# Mutating a minibinder against a Pseudoalteromonas HTH LytTR-type domain-containing protein

Target sequence: MVASFHALTFVSNTKFATFLTKRVQEHRHFESQSFIQANRLDQIDTDQYNVLFYELTNLADPMQIVHLTELAKKLKLVIIAQSGHFASFAFEVGAVDFLIVDSTAPRIDKCFDKLIHLCPIASAAERQYQQSTQTEKPSSHIVVKDVGKVRLIDIKDIIWINGAGNYVELHFTQGSTPVLHRETMKNIERQLEPEGFIRIHRSTLVRKQAICELMPTDSGDYKVRLKNDMCLNLSRRYKGCLESIISPLQ

Starting minibinder: SPPPVEFTPEDFGKYSLDTQKLIMDAILAQGRMMINVAKTMTPKQIRENRDAIAKAIMDRIREVLKDAPDDDRKELLDLFNRILQQFLDSFNN

Predicted complex (target, then binder):
């Protein structure tokens, strides 16, 4: 497995900062290393950086702590503190690990090993940690809002989705009445990609495992037959998904 | 002007583990409310509604800390009020 880390670091303890920076620089899985000021937590680009080393020196800034908690949902957070008194705090904010400013090289190496091994396992460990507080679990549902109402739709029940003006239609495996959801095709595609949905048309998203047949047409499009006998159009602009449908998953 | 409020990891660690959890809940609750105030209100609105904002936030903190030991609860309520006043003061021109 190849892990690739782009780290941000804030450590005010100068001796530990120098020590940590050198260890990160020498470690082959860290592709880049940058530094931030303590008050820039709300400006971090979590598409660019996936590891944050952050020293807590004063808890009297609740906005700092809230920002760290939100960041821990999007990147791997390592909390650094002057003493071990913060260990339980680090776990409550969702940190992957906790280092004391006098941590030794072997302890830092163990931290880096944890980051490497938790890349695929971090999702599992994160889900196990969040199971004790199921309100923080990443959604396995789509929230459909109407005036004064909220309906939770289980993603596993959805087989395909159609764009319909300012709404998407959620179509179900069991053939129940489709549900309208105010959302863009781009956003619903992003939300459902981890669940195995692929976009086959400007207005069509389908569960990949539900595809039974692909039939080329004279126009260069494909007709797609689903397990429920629904027949949909895969336009040639979306041919990029054919590799994932035809080729075995890696 | 008063010195900046401090609450260090060592200060936090002096409380029992049960109280540490309550402190964490209070930090997160106060922080989320402060962020919401800063995002949804202008500095003028914050200044004009200072007492109502402070009451709403400290009422929530009192509820979160209600099960802390009495001496700890008094100390922590003073701490969170000082943090809140520092936050509100940052919107004075």
């Amino acid at each position: 497995m190849v892990a690739s880390f782009h780290a941000l670091t804030f450590v005010s303890n100068t001796k530990f900062a120098t020590f940590l920076t050198k260890r990160v620089q020498e470690h082959r899985h860290f592709e880049s290393q940058s530094f931030i000021q303590a008050n820039r937590l709300d400006q971090i680009d979590t598409d660019q950086y996936n590891v944050l080393f952050y020293e807590l020196t004063n808890l009297a800034d609740p906005m700092q702590i809230v920002h760290l908690t939100e960041l821990a949902k999007k990147l791997k957070l390592v909390i650094i503190a002057q003493s071990g008194h913060f260990a339980s705090f680090a776990f409550e904010v969702g940190a992957v690990d906790f280092l004391i400013v006098d941590s030794t090289a072997p302890r830092i190496d163990k931290c880096f090993d944890k980051l490497i091994h938790l890349c695929p396992i971090a999702s599992a460990a994160e889900r196990q940690y969040q199971q004790s507080t199921q309100t923080e679990k990443p959604s396995s549902h789509i929230v459909v809002k109407d005036v004064g109402k909220v309906r939770l739709i289980d993603i596993k029940d959805i087989i395909w989705i159609n764009g319909a003006g300012n709404y998407v239609e959620l179509h179900f495996t069991q053939g129940s009445t489709p549900v309208l959801h105010r959302e863009t095709m781009k956003n619903i595609e992003r939300q459902l990609e981890p669940e195995g949905f692929i976009r086959i048309h400007r207005s069509t998203l389908v569960r990949k495992q539900a595809i039974c047949e692909l039939m080329p047409t004279d126009s260069g499009d494909y007709k797609v037959r689903l397990k429920n006998d629904m027949c949909l159009n895969l336009s040639r602009r979306y041919k990029g998904c054919l590799e994932s449908i035809i080729s075995p998953l890696q | 002007s008063p010195p900046p409020v401090e609450f260090t990891p060592e200060d936090f660690g002096k409380y029992s583990l049960d109280t540490q959890k309550l402190i964490m809940d209070a930090i997160l609750a106060q922080g989320r409310m402060m962020i919401n105030v800063a995002k949804t209100m202008t500095p003028k609105q914050i200044r004009e509604n200072r007492d109502a904002i402070a009451k709403a936030i400290m009422d929530r903190i009192r509820e979160v800390l209600k099960d802390a030991p009495d001496d700890d609860r008094k100390e922590l309520l003073d701490l969170f009020n000082r943090i809140l006043q520092q936050f509100l003061d940052s919107f004075n021109n």

All structures and binding effects here are computed predictions that only experiments could confirm.

## Step 1: G13L and G31V

Q: The starting design is our reference, the best so far. Its G13, in helix 1, grazes target H85, while G31, in helix 2, brushes target P62, M63 and V66. Briefly, what does G13L with G31V do to predicted binding?

A: Impairs it, in the model, so the reference stays. L13 grazes target Q82, and V31 rests against target I65 and F89. The binder shifts, losing its Q20 hydrogen bond to target S88 and its I27 and L28 contacts with target P62 and V66. Glycine at 31 may let the helix lie close, though neither mutation is tested alone.

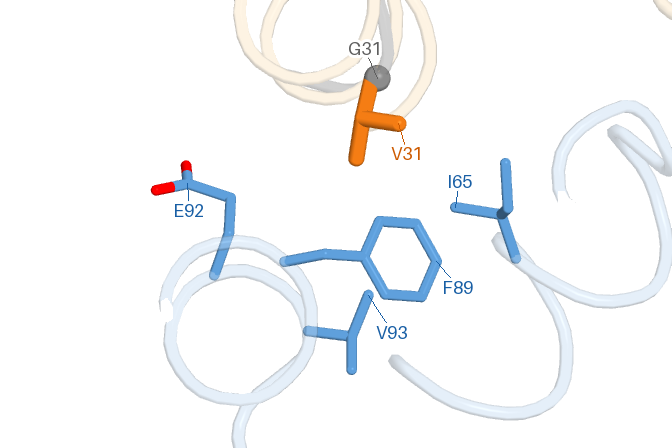
G31V near target I65, F89, E92 and V93, with the old side chain gray, the new one orange and target residues blue. These views use one predicted model apiece and draw its polar contacts as dashes; the text follows the consensus of the predictions, so the two can differ.

## Step 2: V5L and M24H

Q: Binder loop residue V5 touches target A60 and makes a backbone hydrogen bond to N58. M24, in helix 2, lies against target F89, E92 and V93. Would you classify predicted binding after V5L and M24H as increased, decreased or unchanged?

A: Greatly decreased, by prediction, and both are dropped. The binder cannot be placed reliably, so its new contacts are unknown. Polar histidine may suit this largely hydrophobic patch poorly, but V5L could also be responsible.

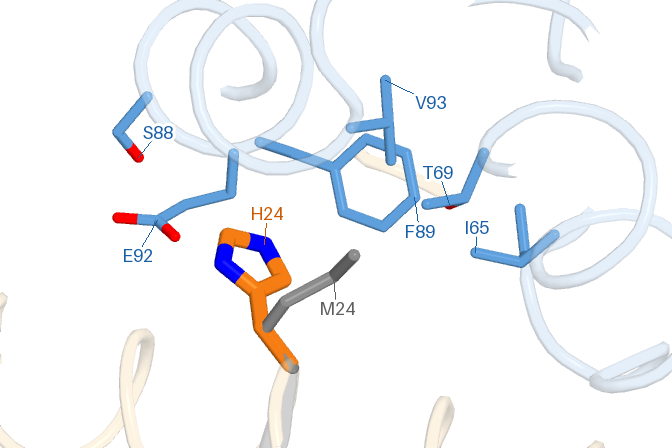
M24H overlaid on the reference pose, near target F89, E92 and V93.

## Step 3: F7S

Q: Binder loop residue F7 hydrogen-bonds through its backbone to target N58 and L59, and leans on L59 and A60. I would appreciate your view: should we expect F7S to make the binder stick better?

A: No, predicted binding is far worse, and we keep F7. No dependable pose emerges. Serine offers the same backbone groups, so the likely loss is the hydrophobic bulk that holds the loop against target L59.

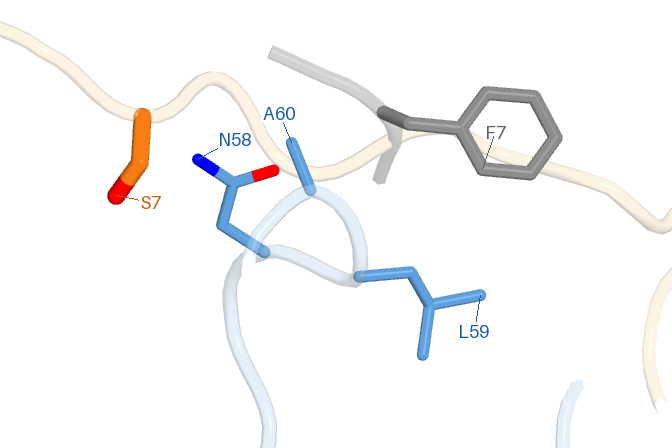
F7S overlaid on the reference pose, beside target N58, L59 and A60.

## Step 4: R62K and L79V

Q: Neither binder R62, in helix 3, nor L79, in helix 4, touches the target consistently. Is modelled binding preserved, improved or reduced following R62K and L79V?

A: Greatly improved in the model, and this becomes the reference. The new residues also lack lasting target contacts, but binder Q30 and M34 now meet target P62. The helices may settle differently against each other, although the contacts reveal neither the mechanism nor which mutation matters.

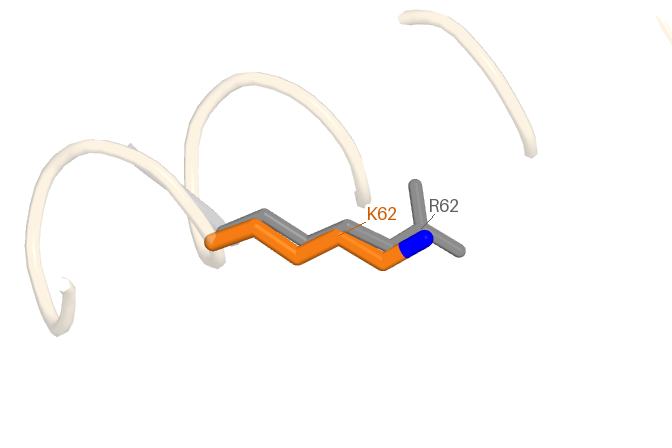
R62K, with no target residue close enough to draw.

## Step 5: M24W

Q: Binder M24 sits against target F89, E92 and V93. Can you estimate whether M24W improves, impairs or maintains binding?

A: It likely maintains binding, the prediction says, so methionine stays. Tryptophan keeps those neighbors and reaches target I65 and T69, while binder P9 gains target H85. The cost of fitting so large a ring may offset the extra contact.

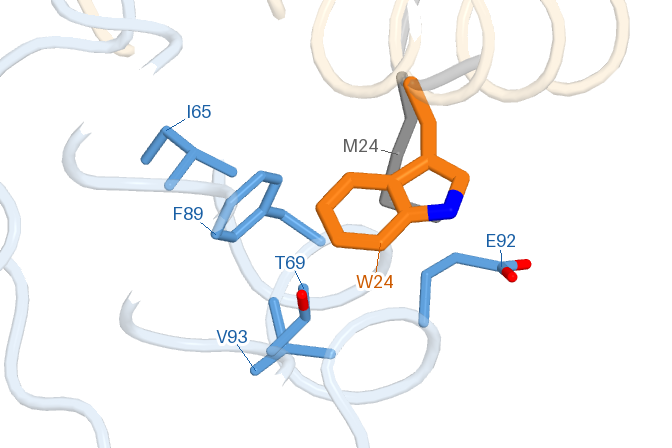
M24W among target I65, T69, F89, E92 and V93.

## Step 6: Q20L and L28F

Q: In binder helix 2, Q20 hydrogen-bonds to target S88 and L28 touches target V66. What's the predicted binding verdict on Q20L with L28F?

A: Unfavorable: much weaker computed binding, and neither is kept. The model finds no convincing arrangement. Leucine cannot make glutamine's side-chain hydrogen bond, and phenylalanine may crowd the target helix. Either could explain the loss.

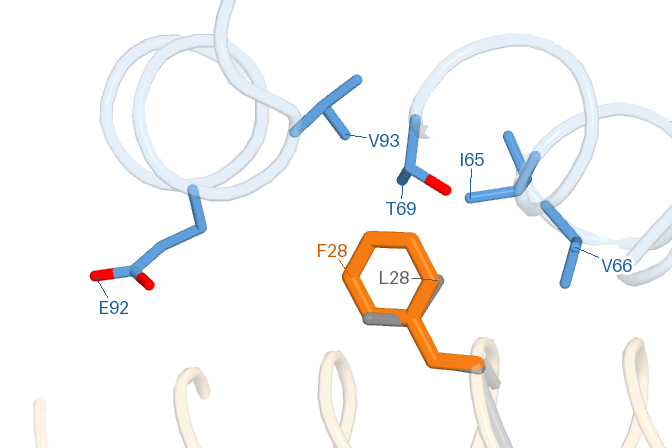
L28F overlaid on the reference pose, near target I65, V66 and T69.

## Step 7: P9Y and K21S

Q: Binder P9, in helix 1, rests on target F86, and K21, in helix 2, just reaches target E92. Briefly, how does P9Y with K21S affect predicted binding?

A: It impairs predicted binding, and the reference stands. Y9 meets target S83 as well as F86, while S21 only brushes target R202. Tyrosine may fit awkwardly, or removing the positive charge near E92 may cost an attraction.

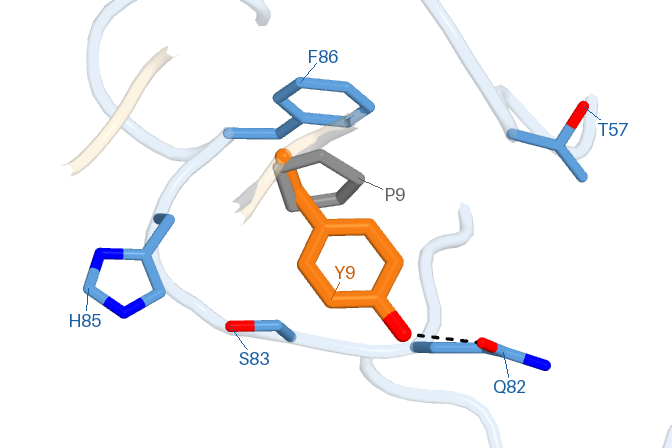
P9Y beside target Q82, S83, H85 and F86.

## Step 8: F7L and I83Y

Q: Binder F7 leans on target L59 and makes backbone hydrogen bonds to N58 and L59. I83, in helix 4, covers target A60 and P62. With F7L and I83Y, is computed binding increased, decreased or unchanged?

A: Sharply decreased in the calculation, so both are discarded. There is no trustworthy pose to inspect. Tyrosine may be too bulky at 83, or branched leucine may fit poorly at 7.

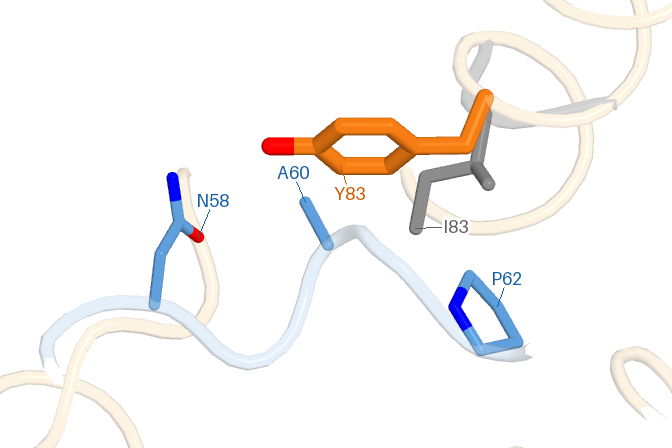
I83Y overlaid on the reference pose, near target N58, A60 and P62.

## Step 9: K21E and I27R

Q: Binder K21 grazes target E92, while I27, also in helix 2, nestles among target L59, P62 and I65. In your view, will the model have the binder sticking better with K21E and I27R?

A: No, it predicts far worse binding, and the reference is unchanged. The binder's placement becomes uncertain. Arginine would probably bury a charge among hydrophobic residues, and glutamate could repel E92. We cannot separate these effects.

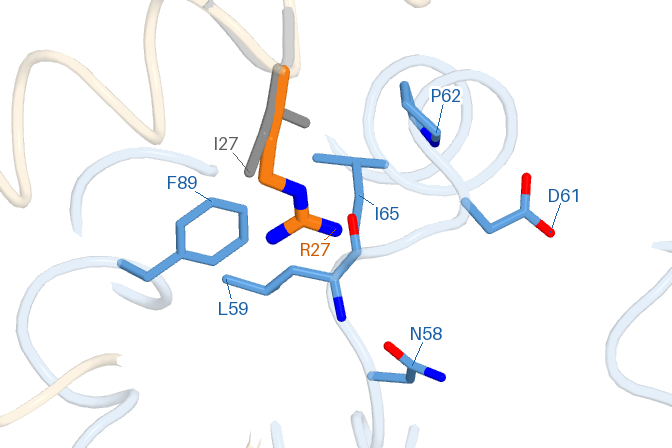
I27R overlaid on the reference pose, among target L59, P62, I65 and F89.

## Step 10: F12S

Q: Binder F12, in helix 1, contacts target L59, F86 and F89. Following F12S, is predicted binding preserved, improved or reduced?

A: Predicted binding is heavily reduced, so F12 remains. No reliable complex is found. Small, polar serine presumably cannot fill the space the ring occupies in this hydrophobic cluster.

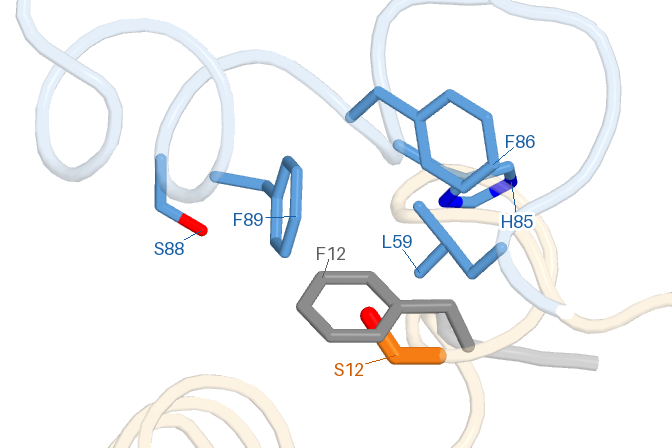
F12S overlaid on the reference pose, near target L59, F86 and F89.

## Step 11: P9E and Q30M

Q: Binder P9 touches target F86, and Q30, in helix 2, touches target P62. What is your estimate: do P9E and Q30M improve, impair or maintain binding?

A: They are predicted to improve it, and both join the reference. E9 lies along target Q82, S83, H85 and F86, hydrogen-bonding to the backbone of Q82 and S83 and also to the S83 side chain. M30 keeps the contact with target P62. A carboxylate plausibly suits the loop's hydrogen-bond donors, and methionine the nonpolar proline ring, but neither earns the credit alone.

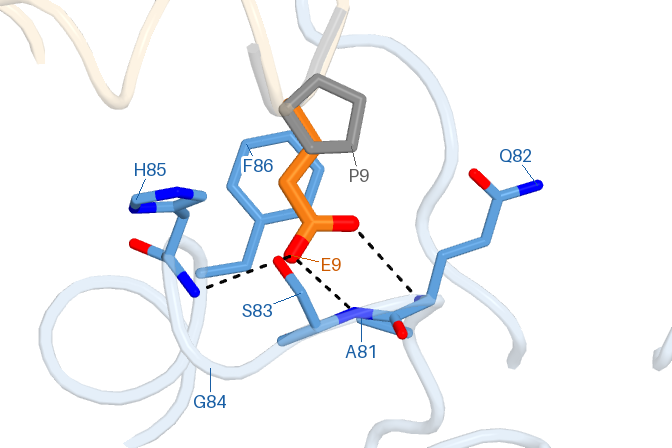
P9E beside the target stretch from A81 to F86.

## Step 12: E6K

Q: Binder loop residue E6 skims target N58 and A60. In a word or two, what does E6K do to modelled binding?

A: No real effect is predicted, and E6 stays. The pose shifts, yet lysine skims the same residues. Charge seems to matter little at this peripheral position.

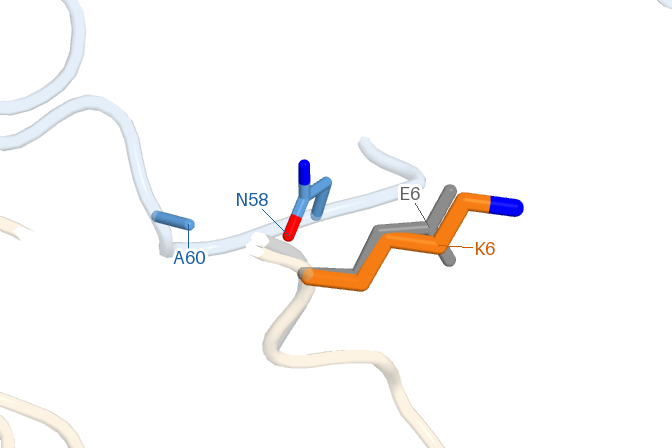
E6K near target N58 and A60.

## Step 13: T8V

Q: In the same binder loop, T8 lightly touches target T57, N58 and F86. How would you classify predicted binding with T8V: increased, decreased or unchanged?

A: Essentially unchanged in the model, so we retain T8. Valine makes the same faint contacts despite a shift in pose. The two side chains have similar shapes, and the hydroxyl appears dispensable.

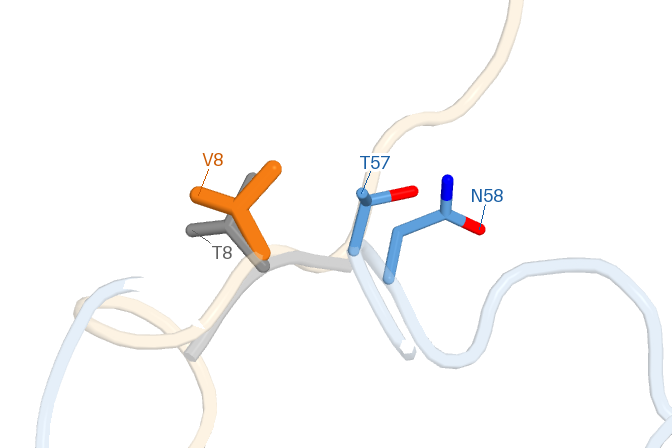
T8V near target T57 and N58.

## Step 14: M24F

Q: In the current reference, binder M24 contacts target F89 and E92. What do you think: is M24F predicted to make the binder stick better?

A: Yes, computed binding improves, and F24 enters the reference. It touches target V93 as well as F89 and E92, and binder K21 now settles against E92. Phenylalanine may offer a useful middle size, less bulky than tryptophan, without histidine's polarity. Those were tried in earlier references, however, and histidine alongside another mutation.

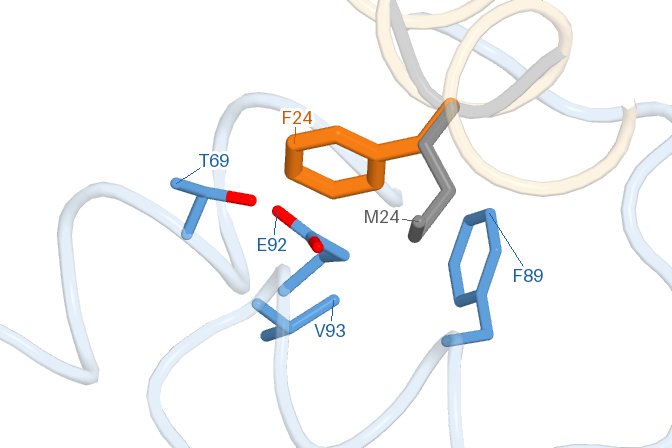
M24F among target T69, F89, E92 and V93.

## Step 15: F7M and D18E

Q: Binder F7 still rests on target L59, with backbone hydrogen bonds to N58 and L59. D18, in helix 2, has no lasting target contact. Do F7M and D18E leave predicted binding preserved, improved or reduced?

A: Roughly preserved, by prediction, and neither is adopted. M7 keeps those interactions, and E18 remains without a steady partner. Given the result with serine, position 7 seems to need hydrophobic bulk, though not necessarily a ring.

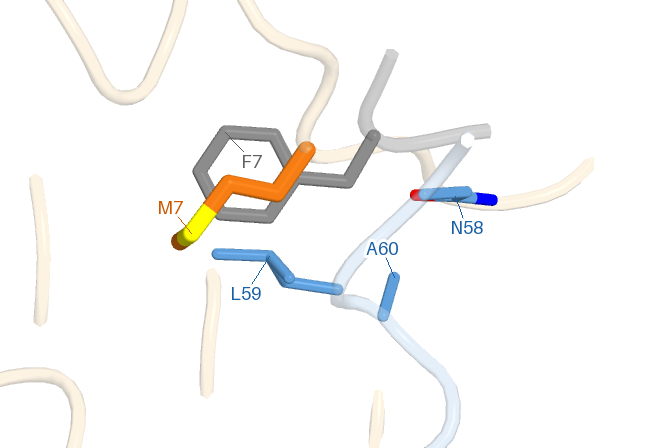
F7M beside target N58, L59 and A60.

## Step 16: R32K

Q: Binder R32, in helix 2, lies against target V66. What's the model's binding verdict on R32K?

A: Indifferent: no real change is predicted, so R32 stays. Lysine also touches V66, probably because either side chain offers a hydrocarbon stem.

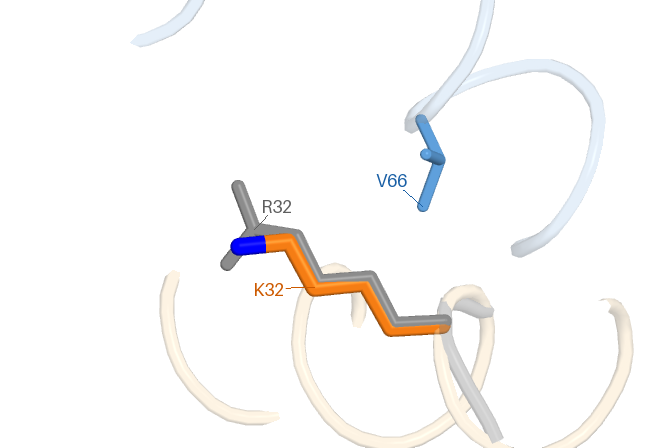
R32K beside target V66.

## What this target wants from a binder

The best design is the reference from step 14. It carries P9E, M24F, Q30M, R62K and L79V, has a confidently modelled interface, and is predicted to bind far better than the start.

Final sequence: SPPPVEFTEEDFGKYSLDTQKLIFDAILAMGRMMINVAKTMTPKQIRENRDAIAKAIMDRIKEVLKDAPDDDRKELLDVFNRILQQFLDSFNN

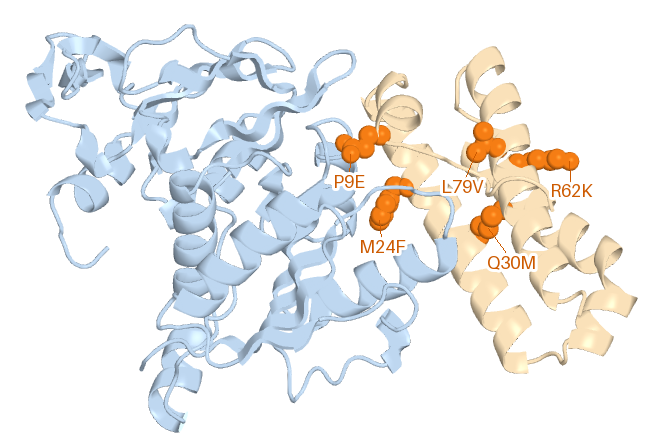
The final complex, with the target pale blue, the binder pale orange and side chains that differ from the start as orange spheres.

The predictions favor a mostly hydrophobic binding face. Binder position 7 suits phenylalanine or methionine against target L59, supported by backbone hydrogen bonds. Phenylalanine suits position 12, against target L59, F86 and F89, and position 24, against target F89, E92 and V93. Binder I27, L28, M30, M34, I35, I83 and F87 supply nonpolar cover for the target surface around P62, M63, I65 and V66.

The favored design also has specific polar partners: binder E9 for the target's Q82 and S83, Q20 for target S88, and K21 beside target E92. Binder K62 and V79 help as a pair without steady target contact, while the mutations tried at 6, 8 and 32 make little predicted difference.

The predictions argue most clearly against small polar residues such as serine at binder positions 7 and 12. Less certainly, because the mutations come in pairs, they discourage charge at 27, histidine at 24, extra bulk at 28, 31 or 83, and giving up Q20 or K21.